# Substitutions in a minibinder against a Croceimicrobium sensor of ECF-type sigma factor

The target is the sensor of ECF-type sigma factor from Croceimicrobium.

Target sequence: MKKLLFLSSLFLFGFIVNAQPEDFKKVEAYKTKFITDELDLSPEEAQKFWPVYNEYNKKLNELHQKRMEGMSRREVHDKWDELDDATLEKIALEELQNQKKIAELKLEYYDKFKAALGSRKAATFYRIEIEFHRRLMESLGRRRGRP

Starting binder sequence: DDDDDDDFFDDLIDALVPAARSVIESSDDDDVDDKNNPIVSLAIKLVNGDASDDEIDDLLYLLV

In silico complex, binder last:
Amino acid sequence: MKKLLFLSSLFLFGFIVNAQPEDFKKVEAYKTKFITDELDLSPEEAQKFWPVYNEYNKKLNELHQKRMEGMSRREVHDKWDELDDATLEKIALEELQNQKKIAELKLEYYDKFKAALGSRKAATFYRIEIEFHRRLMESLGRRRGRP
Amino acid sequence: DDDDDDDFFDDLIDALVPAARSVIESSDDDDVDDKNNPIVSLAIKLVNGDASDDEIDDLLYLLV
């Protein structure tokens, strides 16, 4: 039974890989291209940068996933008037603590990005992350027909 | 109001939507817990155009 469940997981992974890997690789490639172009990375800089970025991004991803463990932001919005003060305080403080951990991660990795790229490109990288998100959100807004 | 200045991000979203749909379709096959999976919920929200900024960030870190 456990071996059959393991084989079933491998089958599901193979099914997901056929449907997801090309689409996910395209999404990943778009983000990689955006960062490479905006930082104007030389080949030497890229060799130093990408291992650091991949470690950073994995840790950042884990912090974003922890946000998903509680009541979603949509649920909080929809139930705002029903939540008591203590619950709202807990939700607010958990979000602030998550943002604090994200800021601490970014500070920790700044020195590593600086070692890879120098201070100008390291600082520019954090600006590029903000720009990537902003432009993605603008494009999504236009698709929903927003002015 | 120039729709052409973000073709790169339009193309990225065109790739992101099928990826999210594949997550939704895969979740229906084998696992009741997948229907309550927050990844599947985010994928549905993205496809429906209903995801918040934080939800899109979370989904991007799962996909990339």
């Amino acid at each position: 039974m456990k071996k059959l469940l393991f084989l079933s997981s491998l089958f599901l992974f193979g099914f997901i890989v056929n449907a997801q890997p090309e689409d996910f690789k395209k999404v990943e490639a778009y983000k990689t291209k955006f960062i490479t172009d905006e930082l104007d990375l030389s080949p030497e800089e890229a060799q130093k940068f990408w291992p650091v970025y991949n470690e950073y991004n994995k840790k950042l991803n884990e912090l974003h996933q922890k946000r998903m463990e509680g009541m979603s932001r949509r649920e909080v919005h929809d139930k705002w008037d029903e939540l008591d003060d203590a619950t709202l305080e807990k939700i607010a403080l958990e979000e602030l603590q998550n943002q604090k951990k994200i800021a601490e991660l970014k500070l920790e990795y700044y020195d590593k990005f600086k070692a890879a790229l120098g201070s100008r490109k390291a600082a520019t990288f954090y600006r590029i992350e903000i720009e990537f998100h902003r432009r993605l959100m603008e494009s999504l807004g236009r698709r929903r027909g927003r002015p | 109001d120039d729709d052409d200045d973000d073709d790169f991000f339009d193309d990225l979203i065109d790739a992101l939507v099928p990826a999210a749909r594949s997550v939704i379709e895969s979740s229906d096959d084998d696992d009741v817990d997948d229907k309550n999976n927050p990844i599947v919920s985010l994928a549905i929200k993205l496809v429906n155009g209903d995801a918040s900024d934080d939800e899109i960030d979370d989904l991007l870190y799962l996909l990339v």

Every structure and binding verdict here comes from a computed prediction, not a measurement.

## F8->W, F9->Y and A15->N

The template, meaning the best design so far, is initially the starting binder. In its first helix, F8 rests against target Y30, K33 and F34, F9 against target F34, F132, R135 and L136, and A15 against target K26. With the three substitutions installed, the binder is predicted to be inferior, so none is kept. No reliable bound arrangement emerges, leaving the cause unclear.

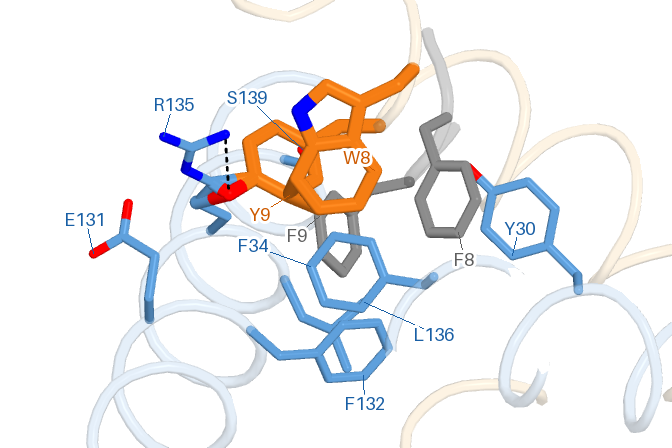
Binder F8->W and F9->Y near target Y30, F34 and F132, with old side chains gray, new ones orange and target residues blue. The close-ups each come from a single predicted structure, whose polar contacts are dashed; the discussion ignores those that don't recur across predictions.

## D57->E and Y61->W

In binder helix 3, D57 hydrogen-bonds to target H133, while Y61 touches target L60 and H64 and makes a backbone hydrogen bond with target N61. Introduce both substitutions and predicted binding hardly shifts, so the template stands. Both hydrogen bonds disappear, but E57 meets target M137 and W61 adds target H133. The new packing may offset the loss.

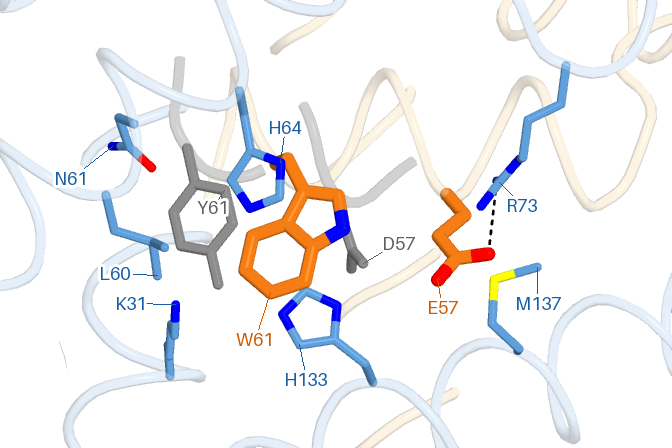
Binder D57->E and Y61->W near target H64, H133 and M137.

## S27->A and L62->I

Binder S27, in helix 1, has no lasting target contact, and L62, in helix 3, lies against target Q65 and M68. Compared with the template, this variant is predicted to bind better and takes its place.

A27 stays off the interface, while I62 adds target H64, suggesting that its branched shape suits this helical surface. Elsewhere, binder S26 hydrogen-bonds to target Q20, binder V64 reaches target L136, and binder D53 trades target M137 for a salt bridge with R144. Neither substitution is tested alone.

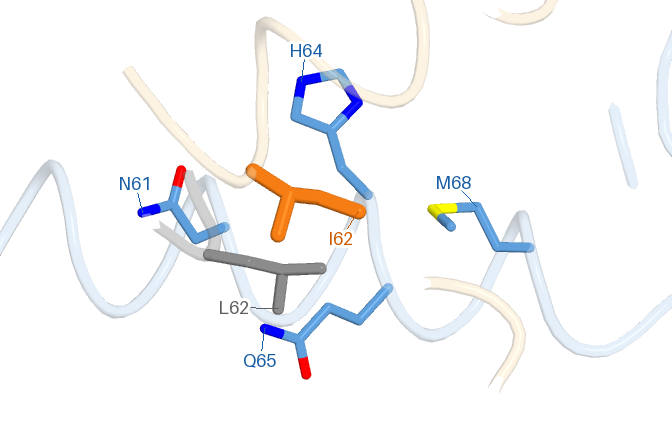
Binder L62->I beside target H64, Q65 and M68.

## D6->W and L63->I

Binder D6, in helix 1, forms a salt bridge with target R142, and L63, in helix 3, contacts target F24. These substitutions give what is expected to be a poorer binder than the template. W6 lies against the arginine without pairing with its charge, I63 only grazes the phenylalanine, and binder S26 loses its bond to target Q20. Any of these losses could contribute.

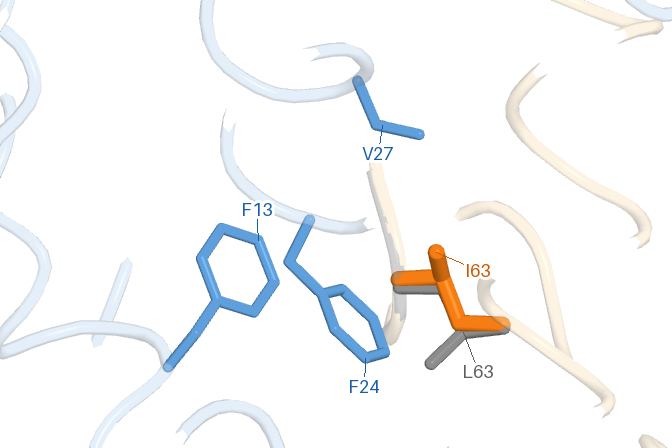
Binder L63->I with target F13, F24 and V27.

## D6->H, A19->P and E55->A

In binder helix 1, D6 pairs with target R142 and A19 sits against target D23 and F24. E55, in helix 3, touches target R74. With these substitutions installed, the binder is predicted to be far inferior. It cannot be placed reliably on the target. Proline lacks the backbone hydrogen-bond donor a helix needs, so distortion of helix 1 is plausible, though two acidic groups also go.

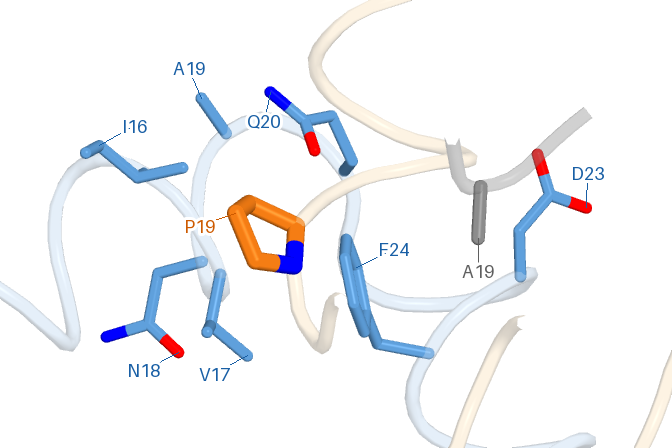
Binder A19->P, laid onto the earlier design's pose, near target Q20, D23 and F24.

## Y61->H and V64->L

Binder Y61 contacts target H64 and H133. The terminal V64 contacts target V27, F132 and L136, with a backbone hydrogen bond to K31. Introduce this pair and computed binding stays about level, leaving the template unchanged. H61 keeps both histidine contacts, so a smaller ring seems sufficient. L64 gives up target L136 but adds a backbone bond to target N57, and binder S26 loses its bond to target Q20.

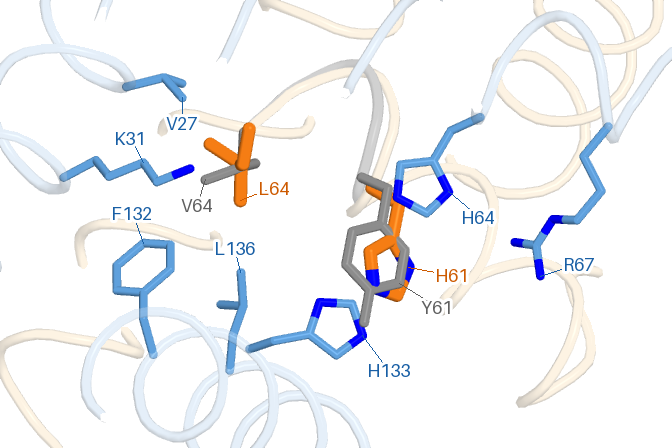
Binder Y61->H and V64->L among target V27, H64, F132 and H133.

## L12->V and A19->V

Along binder helix 1, L12 meets target Y30, F132 and L136, and A19 meets target D23 and F24. Set against the template, the variant has better predicted binding and becomes the new template.

V12 no longer reaches target F132, and V19 keeps the same partners. Binder V23 and S26 lose target F24 and Q20, respectively. Valine may fill the space at position 19 more fully than alanine, but the contacts do not explain the gain.

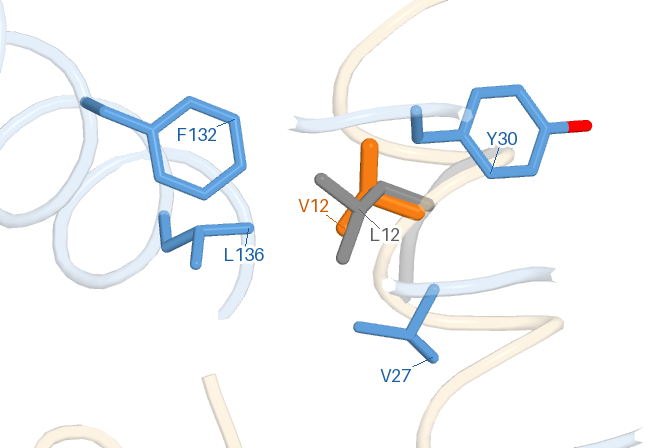
Binder L12->V beside target Y30, F132 and L136.

## S22->Q and L60->V

Binder S22, in helix 1, touches target Q20 and hydrogen-bonds to D23. L60, in helix 3, nestles against target H133, L136 and M137. The forecast for this pair: a poorer binder than the template. Q22 contacts target P21 instead, V60 loses target M137, and binder V64 loses target L136. Reduced hydrophobic bulk or the missing hydrogen bond may be responsible.

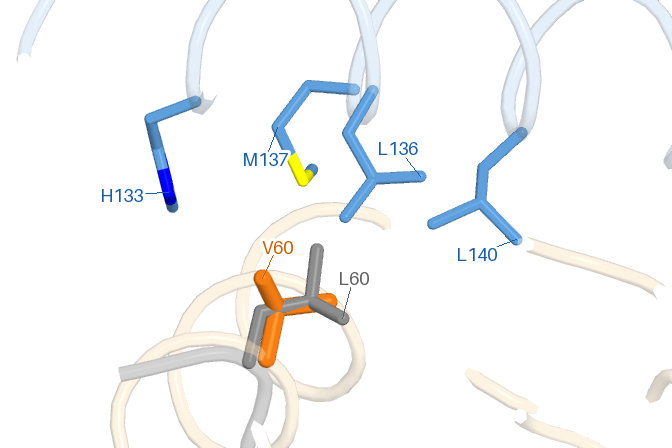
Binder L60->V facing target H133, L136 and M137.

## D57->E and Y61->G

Binder D57 now forms a salt bridge with target R73, hydrogen-bonds to H133 and touches M137, while binder Y61 lies against target H64 and H133. With both substitutions in place, the binder is expected to be far inferior. No trustworthy complex is modelled. Glycine is the likelier culprit, since E57 is tolerated alongside W61, whereas G61 removes the ring and tends to loosen a helix.

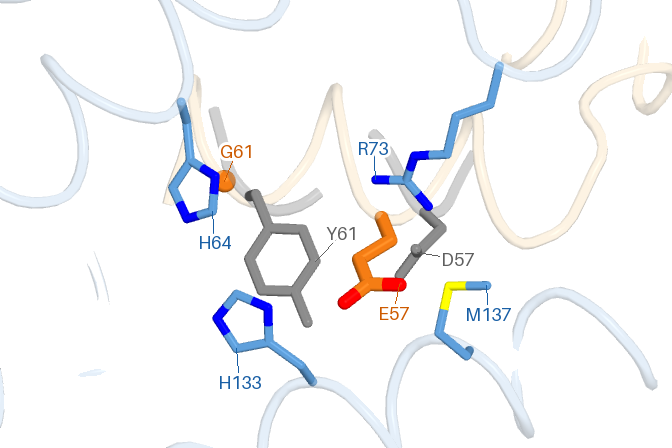
Binder D57->E and Y61->G near target H64, R73 and H133.

## A15->Q, E55->D and D58->R

Binder A15 touches target K26 and Y30. In helix 3, binder E55 touches target R74, and D58 pairs with target R67 and R73 while contacting M68. Introduce all three substitutions and predicted binding declines steeply. The bound geometry is uncertain, but an arginine facing two target arginines would plausibly turn attraction into repulsion.

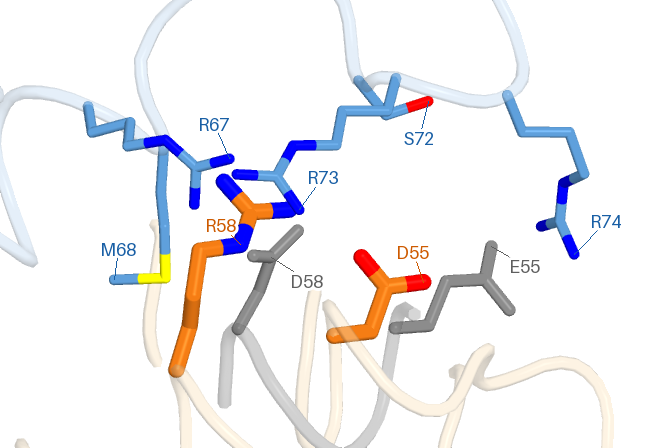
Binder D58->R and E55->D near target R67, R73 and R74.

## S52->D and D57->L

Binder S52, in the loop before helix 3, brushes target R74 and R144, and D57 engages target R73, H133 and M137. Weighed against the template, this variant is computed to bind worse.

Binder D52 and E55 both gain salt bridges with target R74, but L57 keeps only target M137. Binder A15, D54 and I56 also lose contacts. The new charge pairs apparently cannot make up for what is lost around position 57.

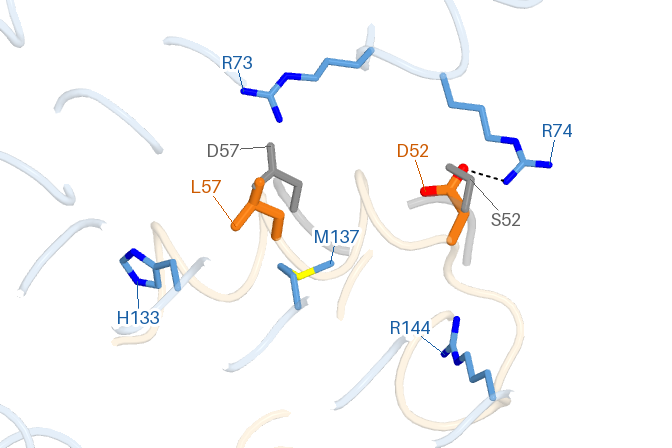
Binder S52->D and D57->L with target R73, R74, H133 and M137.

## V12->A and I62->L

Binder V12 rests on target Y30 and L136, and I62 on target H64, Q65 and M68. These substitutions make a binder predicted to be far poorer than the template. A12 loses target L136 and L62 loses target H64, although binder D10 gains a hydrogen bond to target S139. Thinner packing on both helices probably matters, but their shares cannot be separated.

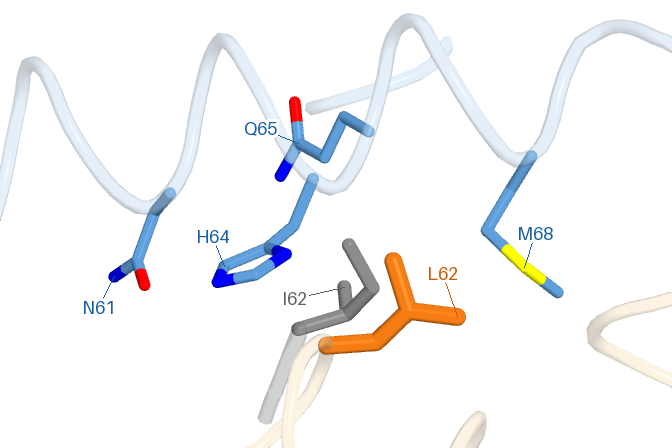
Binder I62->L beside target H64, Q65 and M68.

## P38->I and L42->Y

P38 and L42, in binder helix 2, both lean on target M68. With these substitutions installed, the binder is modelled as inferior. Y42 holds that contact, while I38 only skims target M68 and G70. Binder E55 loses target R74, and binder D10 bonds to target S139. The larger side chains may fit less snugly around the methionine.

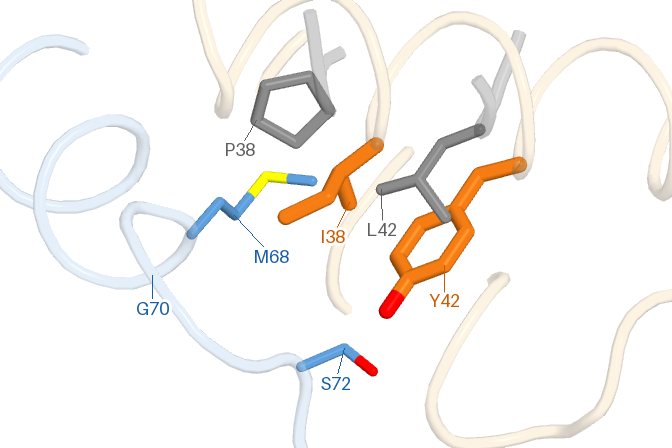
Binder P38->I and L42->Y around target M68, G70 and S72.

## F9->Y, E25->K and L42->F

Binder F9 sits among target F34, F132, R135 and L136. E25, also in helix 1, has no consistent partner, and L42 touches target M68. Introduce this trio and you get a decline in predicted binding.

Y9 loses target F34, K25 remains unengaged, and F42 keeps the methionine. Among other gains and losses, binder F8 trades target K33 for F132, and binder S22 loses its bond to target D23. Tyrosine's hydroxyl may be unwelcome in this largely nonpolar site.

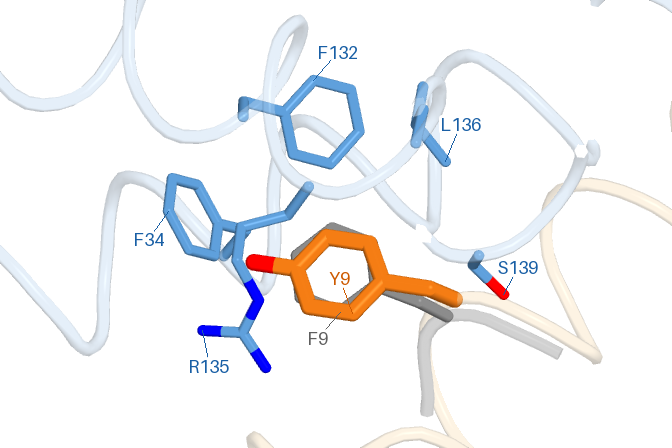
Binder F9->Y among target F34, F132, R135 and L136.

## L42->A and L63->M

Binder L42 contacts target M68, while L63 now only brushes target F24 and V27. Compared with the template, the variant has far worse predicted binding. A42 scarcely reaches target M68, which binder I39 now touches, and M63 remains as marginal as the leucine. These changes hardly explain so large a drop, and the leucines may also support the binder's own fold.

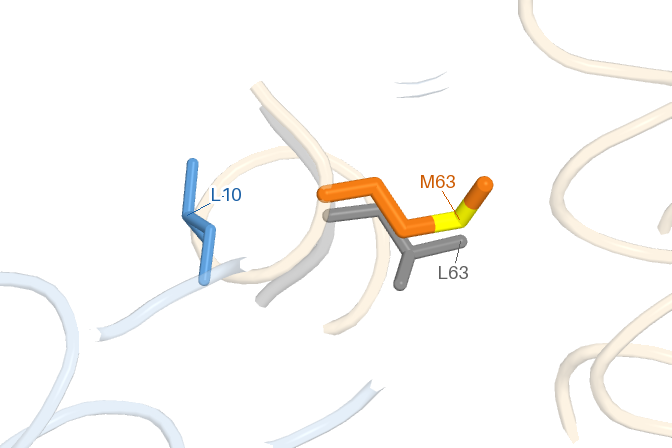
Binder L63->M with target L10.

## F8->L and D58->S

Binder F8 covers target Y30, K33 and F34, and D58 pairs with target R67 and R73 while touching M68. The prediction for this pair: a far poorer binder than the template.

L8 loses target F34, and S58 keeps only the methionine. Binder A15 and S22 also lose interactions, and binder D5 comes close to the similarly charged target E38. Lost aromatic packing and lost salt bridges are both plausible causes.

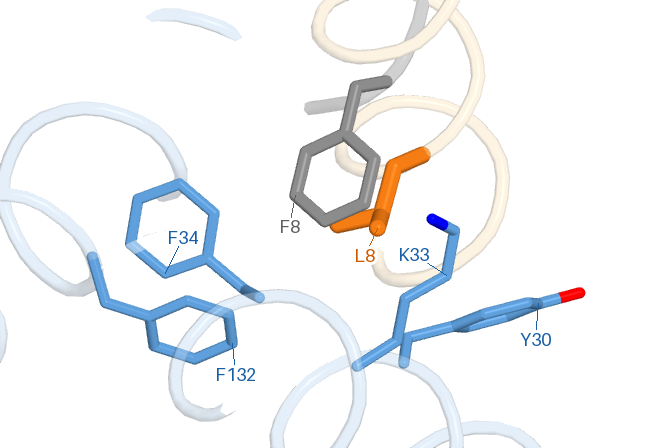
Binder F8->L beside target Y30, K33 and F34.

## E25->F and D53->F

Binder E25 makes no persistent target contact, and D53, in helix 3, forms a salt bridge with target R144. With both phenylalanines installed, the binder is expected to be inferior. F25 finds no partner, and F53 exchanges the salt bridge for contact with target M137. That nonpolar contact seems a poor replacement for the charge pair.

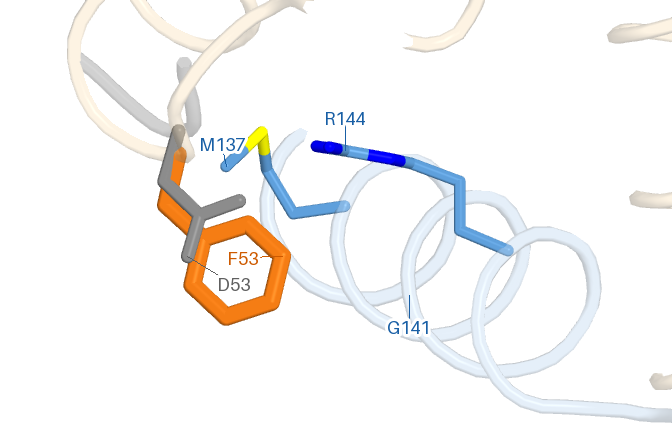
Binder D53->F near target M137, G141 and R144.

## D30->L, S52->T and L60->F

Binder D30, in helix 1, has no stable partner, S52 grazes target R74 and R144, and L60 contacts target H133, L136 and M137. Introduce these substitutions and you get a large improvement in predicted binding, making this variant the template.

L30 reaches target F15, T52 remains peripheral, and F60 lies against target V27, F132 and L136. Nearby, binder V12 shifts from target L136 to F132, and binder A15 from target K26 to V27. The ring spanning hydrophobic target residues and the new leucine contact could both help, but neither is isolated.

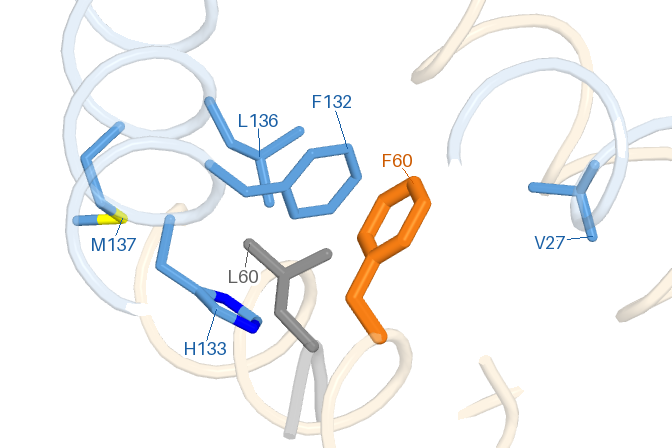
Binder L60->F among target V27, F132 and L136.

## The resulting design

The best design carries L12->V, A19->V, S27->A, D30->L, S52->T, L60->F and L62->I, and is predicted to bind far better than the starting binder.

Final sequence: DDDDDDDFFDDVIDALVPVARSVIESADDLDVDDKNNPIVSLAIKLVNGDATDDEIDDLFYILV

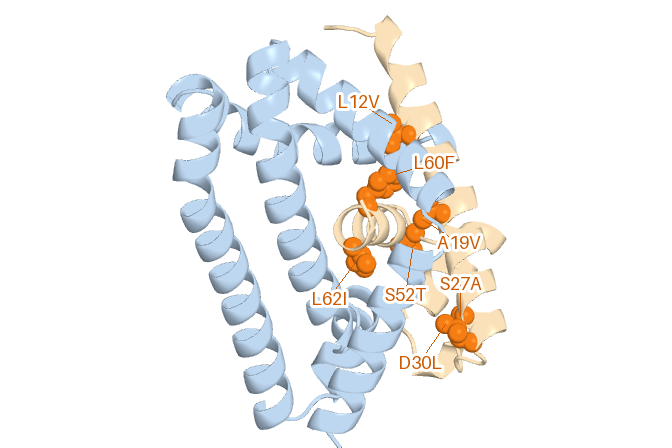
The whole final complex, with the target pale blue, the binder pale orange and side chains that differ from the start as orange spheres.

## What this target wants from a binder

Every variant combines substitutions, so preferences at single positions are inferences.

The predictions favor a hydrophobic face built from binder helices 1 and 3. Phenylalanines at 8, 9 and 60, together with V12 and I13, cover target V27, Y30, F34, F132, L136 and L140. Valine at binder position 19 suits target F24, leucine at 30 reaches target F15, and isoleucine at 62 fits target H64, Q65 and M68. Binder position 61 appears to need a ring, with tyrosine, tryptophan and histidine all tolerated.

Around that face, the predictions favor acidic side chains opposite target arginines: binder D6 with R142, D10 and D14 with R143, D53 with R144, and D58 with R73. An acid also suits binder position 57, near target H133.

They disfavor variants that remove the acids at binder positions 6, 53, 57 or 58, shrink 12 to alanine or 60 to valine, or put proline at 19 or glycine at 61. Variants replacing binder F8, F9, A15, L42 or L63 also consistently have weaker predicted binding, so those residues are best retained.